Side-chain requirements of a minibinder against a BRCT domain-containing protein

The surface covered by the binder lay on a BRCT domain-containing protein from Eubacteriales incertae sedis. It comprised a methionine-rich N-terminal helix, a second helical patch mixing acidic, small and hydrophobic side chains, and neighbouring loops, including the C-terminal tail.

Target sequence: CIWEELQMMMNIQKPAAANTQAVGQDTPFAGKNIVVTGKVEPYTRDEMNSLIASLGAVAGSSVSRKTDYLVCGEKAGSKLSKAQELGIRVLTPNEFFNMAGVA

Starting binder, 78 residues: SPAARRMAVLYMIKNLVLYFLRKIEEAKRKGDRKRALKLVKMLARMLKRIAKKNGLPQQYVKILRRIIRKLKRMARND

Binder helix 1 contacted both patches, reaching target L6, M9 and M10 in one and S50, L51 and S54 in the other. Helix 2 lay against target E47 and L51, while helix 3 followed the target from I2 to Q13. All complexes were modelled, and the binding outcomes were predictions drawn from them rather than measurements. Each mutant was made from, and compared with, the best binder so far, termed the reference.

(1) Computed against the reference, I to V at position 67 was flat for binding. In helix 3, I67 had rested on target E5 and L6, whereas the shorter valine reached only E5. Elsewhere, binder L64 gained target M9 and binder L10 lost target Q13. The starting design remained the reference.

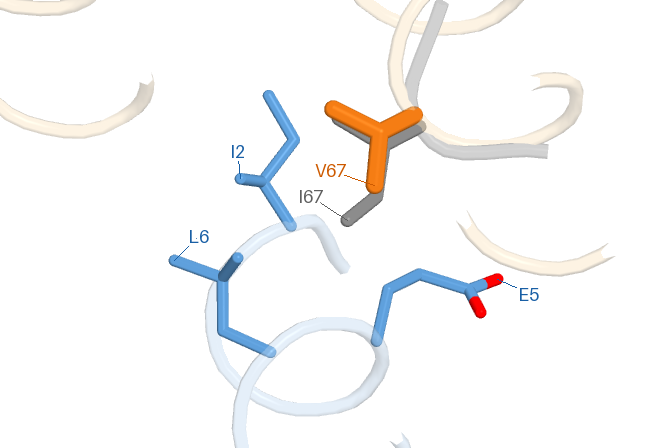
I to V at position 67, with the old side chain in gray, the new one in orange, and target I2, E5 and L6 in blue. Dashes in these pictures mark polar contacts in a single prediction; the text follows the consensus of the predictions, so the two can differ.

(2) With M to Y at position 12, predicted target engagement was reduced. M12 of helix 1 had bridged target L51 and V102, but the mutant could not be placed reliably. A rigid ring with a polar tip may have fitted this hydrophobic site less well than flexible methionine, which was retained.

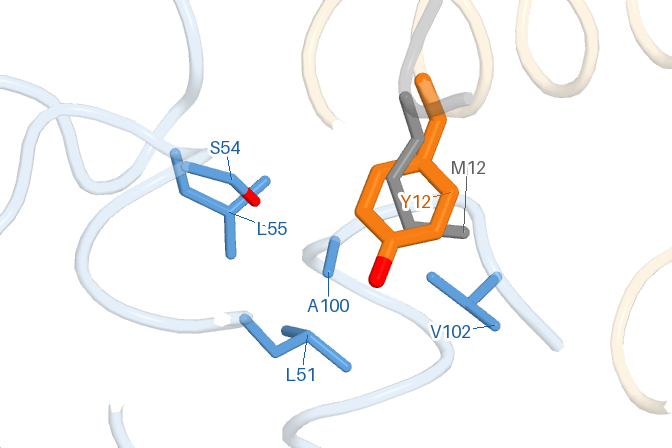
M to Y at position 12, with target L51, S54, L55, A100 and V102.

(3) Consider L to W at position 18, which tended to leave predicted binding alone. The indole kept this helix 1 position against target L6 and also reached W3, while binder R49 lost its hydrogen bond to the target P42 backbone. The added bulk brought no net benefit and was not adopted.

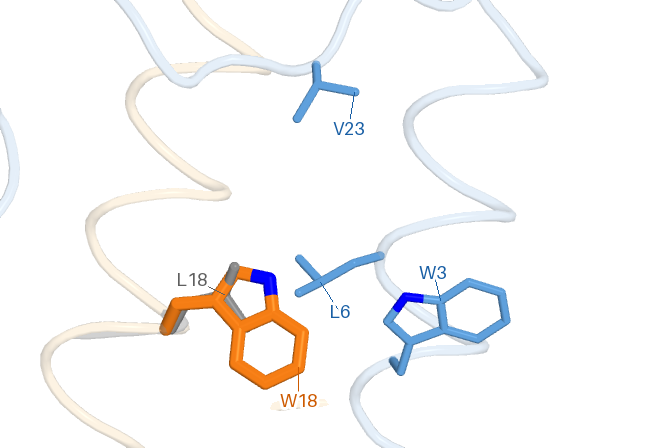
L to W at position 18, beside target W3, L6 and V23.

(4) In the computed comparison, V to T at position 17 was neutral for binding. Both side chains lay against target L6 from helix 1. Threonine shares the branched shape of valine, which probably preserved the contact despite the added hydroxyl. The reference was unchanged.

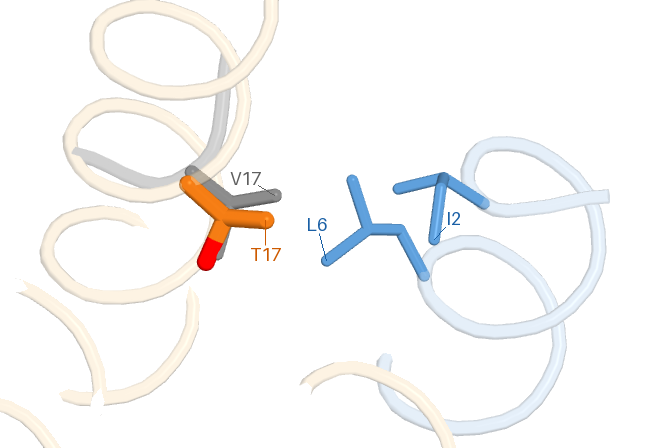
V to T at position 17, near target I2 and L6.

(5) After L to I at position 18, modelled engagement was comparable to the reference. Isoleucine kept target L6 and added W3 and V23. As with tryptophan, wider hydrophobic contact did not yield a better design, and leucine stayed.

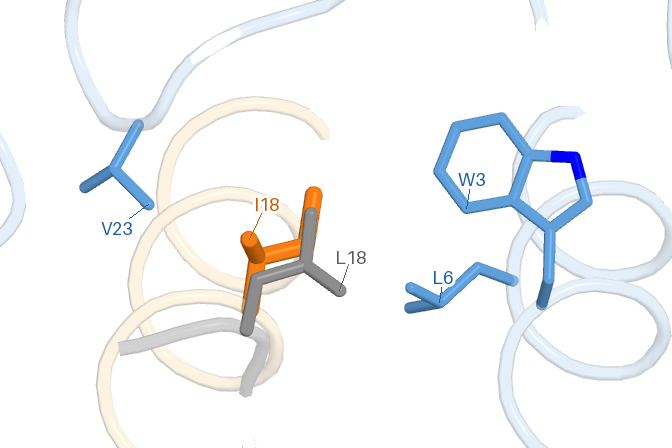
L to I at position 18, with target W3, L6 and V23.

(6) The mutation M to W at position 46 tended to worsen predicted binding. M46 of helix 2 had lain across target E47 and L51, and no dependable arrangement emerged for the mutant. The indole was plausibly too bulky for the space that methionine occupied, and it was not carried forward.

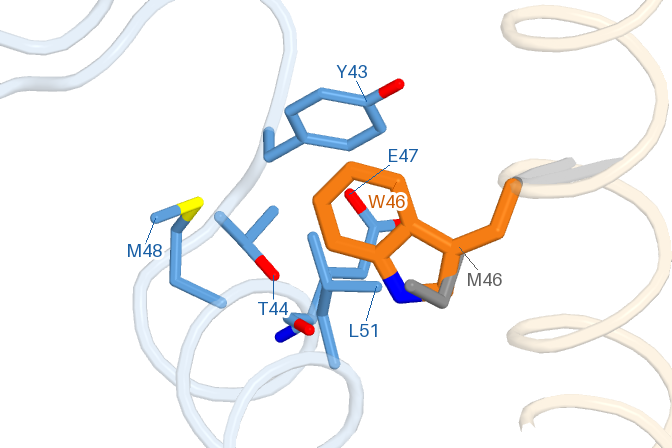
M to W at position 46, overlaid on the earlier design's pose, with target Y43, T44, E47, M48 and L51.

(7) Computed against the reference, R to K at position 49 was positive for binding. Like arginine, lysine at this helix 2 site touched target P42 and hydrogen-bonded to its backbone, but it also met Y43 and formed a salt bridge with E47. Binder I50 gained contact with target Y43 as well. Since both side chains are positive, the benefit probably came from how the slimmer lysine placed its charge. This mutant became the reference.

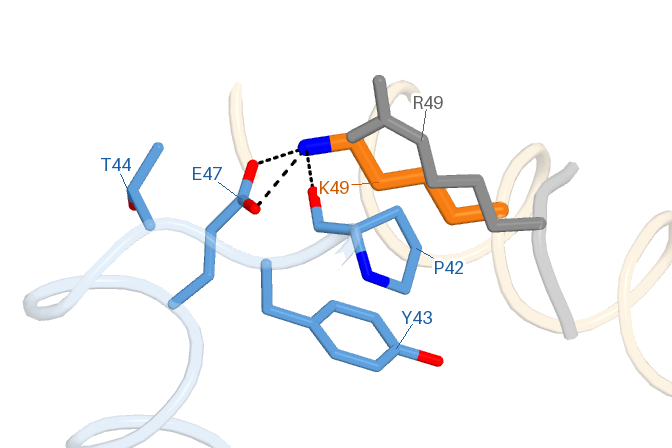
R to K at position 49, among target P42, Y43, T44 and E47.

(8) With Y to F at position 60, predicted engagement matched that of the new reference. The helix 3 ring still covered target M9 and I12, but the hydrogen bond to Q13 disappeared with the hydroxyl. That bond therefore seemed to contribute little, although tyrosine was kept.

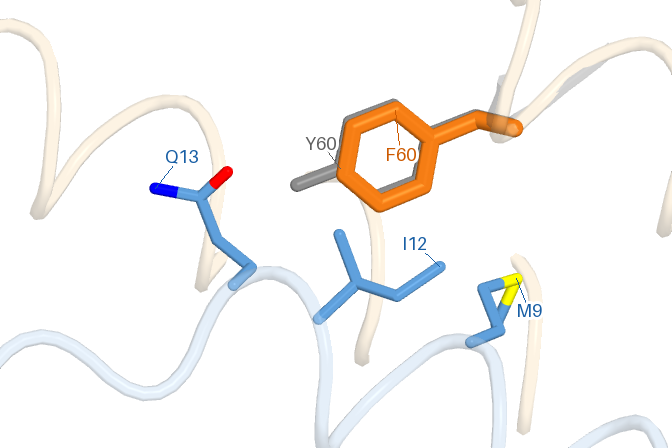
Y to F at position 60, beside target M9, I12 and Q13.

(9) Consider Y to Q at position 11, which left expected binding much as it was. Y11 of helix 1 had leaned on target M10, which glutamine only grazed. The aromatic contact appeared dispensable, but removing it offered no advantage, and the reference stood.

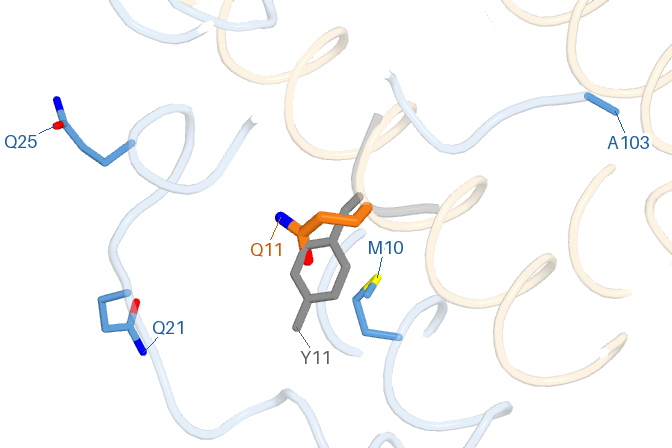
Y to Q at position 11, with target M10, Q21, Q25 and A103.

(10) As modelled, I to V at position 63 was flat for binding. From helix 3, isoleucine had spanned target E5, M8 and M9, while valine, one carbon smaller, retained only E5. As at position 67, the trimming was tolerated but not adopted.

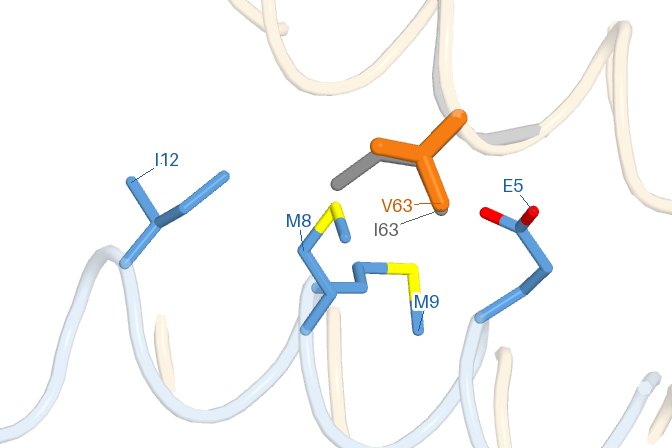
I to V at position 63, near target E5, M8, M9 and I12.

(11) Following L to M at position 16, predicted engagement fell below the reference. Both helix 1 side chains touched target L51 and S54, so the local contacts did not explain the decline. Elsewhere, target Q13 lost its contact with binder M7 and its hydrogen bond to binder Y60. Branched leucine, which was retained, may have filled the site more snugly than the more flexible methionine.

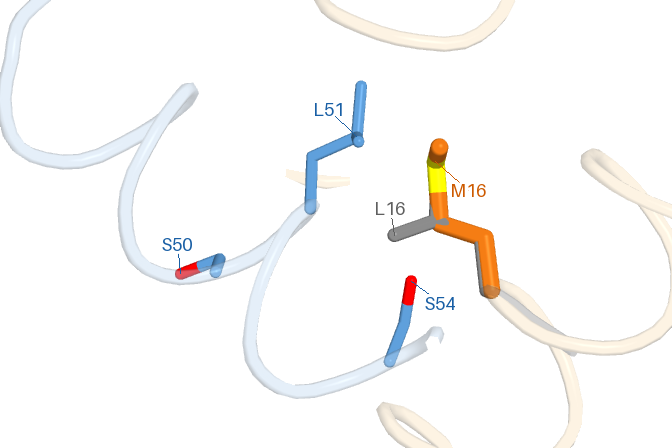
L to M at position 16, with target S50, L51 and S54.

(12) The mutation L to I at position 18, now made alongside K49, again tended to leave predicted binding alone. In this reference, leucine already reached target W3 and L6, and isoleucine added V23. That loop contact once more seemed of little value, and the mutation was set aside.

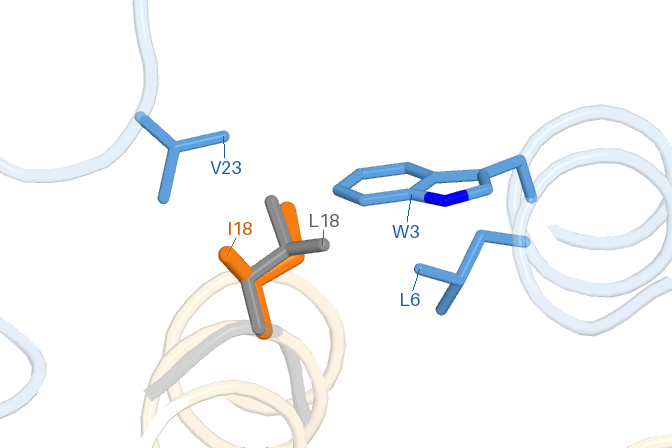
L to I at position 18, shown against target W3, L6 and V23.

(13) Computed against the reference, Y to L at position 19 was strongly negative for binding. Y19 of helix 1 had covered target S50, A53 and S54, and the mutant's placement was uncertain. These small side chains presumably formed a shallow surface that suited a broad ring with a polar edge better than a shorter aliphatic group. Tyrosine was kept.

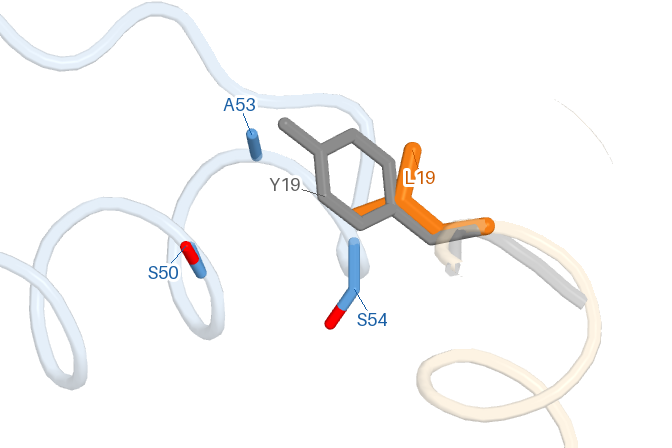
Y to L at position 19, overlaid on the earlier design's pose, with target S50, A53 and S54.

(14) With M to S at position 42, modelled engagement was reduced. M42 of helix 2 had rested against target E47, whereas serine made no persistent contact, and binder Y60 lost its hydrogen bond to target Q13. As that bond had appeared dispensable in mutant 8, the short reach of serine was the likelier cause. Methionine stayed.

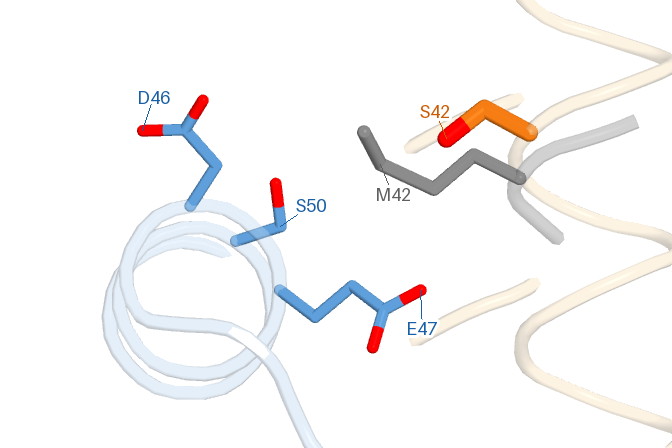
M to S at position 42, near target D46, E47 and S50.

(15) Consider K to R at position 14, which made little difference to predicted binding. Lysine in helix 1 had touched target L6 and M10, presumably through its aliphatic stem. Arginine preserved the charge and only the L6 contact, and the reference was unchanged.

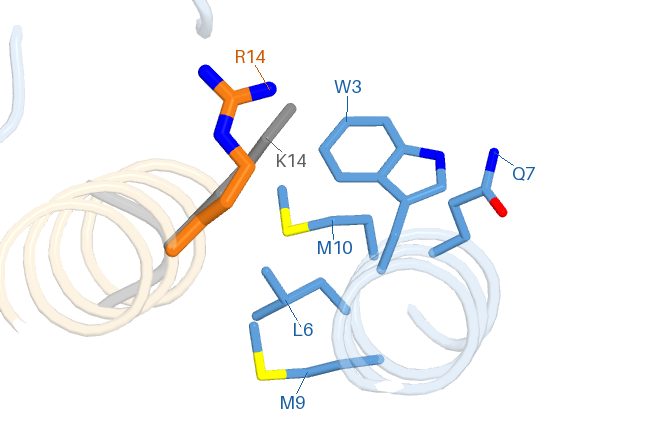
K to R at position 14, among target W3, L6, Q7, M9 and M10.

(16) In the computed comparison, L to I at position 47 was strongly positive for binding. Neither side chain at this helix 2 site made a lasting contact with the target. Elsewhere, binder N54 and L64 gained packing against target A103 and M9, respectively, while target Q13 lost its contact with binder M7 and its hydrogen bond to binder Y60. These shifts did not clearly explain so large a gain. The altered branching may have adjusted how the binder's helices sat together. This mutant became the reference.

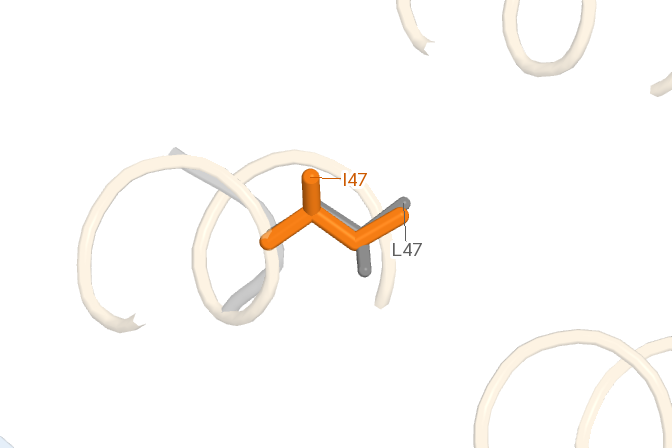
L to I at position 47, with no target residue near enough to be drawn.

(17) After R to I at position 6, expected engagement was comparable to the reference. Neither residue consistently reached the target from this early turn of helix 1, which may explain why the charge could be removed. Binder I13 lost its contact with target M9, and the mutation was not kept.

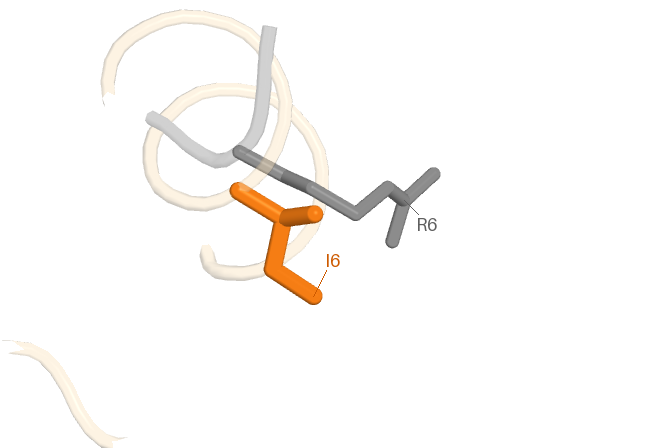
R to I at position 6, with no target residue close enough to appear.

(18) The mutation Y to F at position 60, repeated with I47 present, tended to leave predicted binding alone. Here tyrosine touched only target I12, while phenylalanine also reached M9 and Q13. Binder R6, M7 and L10 gained target Q13, and binder I13 lost target M9. Contact with Q13 again seemed to matter little, and the reference stood.

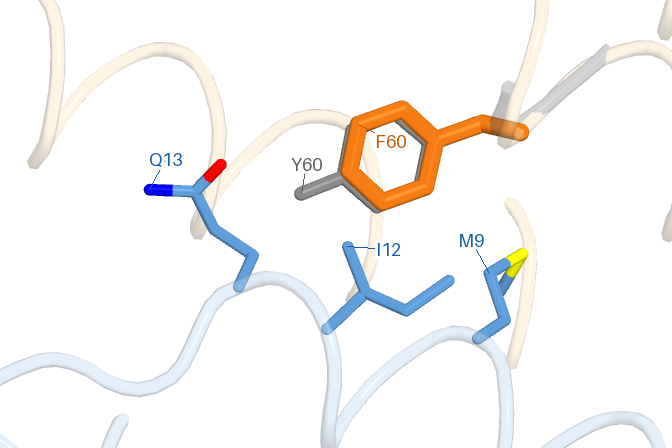
Y to F at position 60, with target M9, I12 and Q13.

The best design overall was mutant 16, which combined R to K at position 49 with L to I at position 47. Its interface was modelled with confidence, and its predicted binding was far better than that of the starting design.

Final sequence: SPAARRMAVLYMIKNLVLYFLRKIEEAKRKGDRKRALKLVKMLARMIKKIAKKNGLPQQYVKILRRIIRKLKRMARND

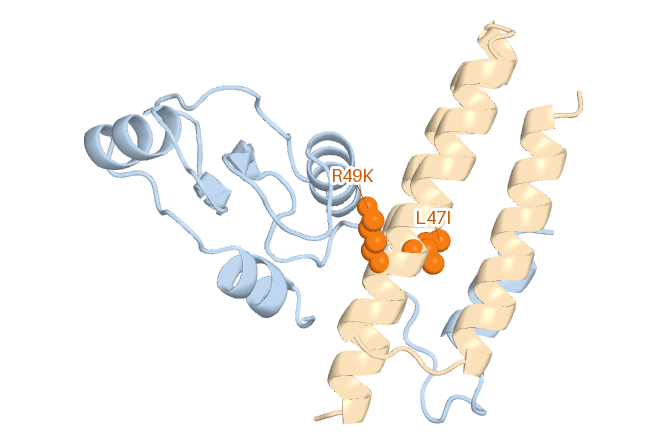
The whole final complex, with the target in pale blue, the binder in pale orange, and side chains differing from the start as orange spheres.

Taken together, the predictions favored a close fit to the target from P42 to S54. On the binder, this meant an aromatic Y19 over target S50, A53 and S54, a branched L16 and flexible M12 and M46 around target L51, and a long M42 against target E47. They also favored lysine at position 49, linking the target P42 backbone to E47, and isoleucine at position 47, away from direct contact. The target's N-terminal helix was covered by largely hydrophobic side chains, with binder R66 and K70, neither of them varied, pairing with target E5. That side tolerated every mutation tried but rewarded none, even when contacts were added. The changes to avoid, according to the models, were large rings at binder positions 12 and 46, methionine at 16, leucine in place of the ring at 19, and shortening to serine at 42.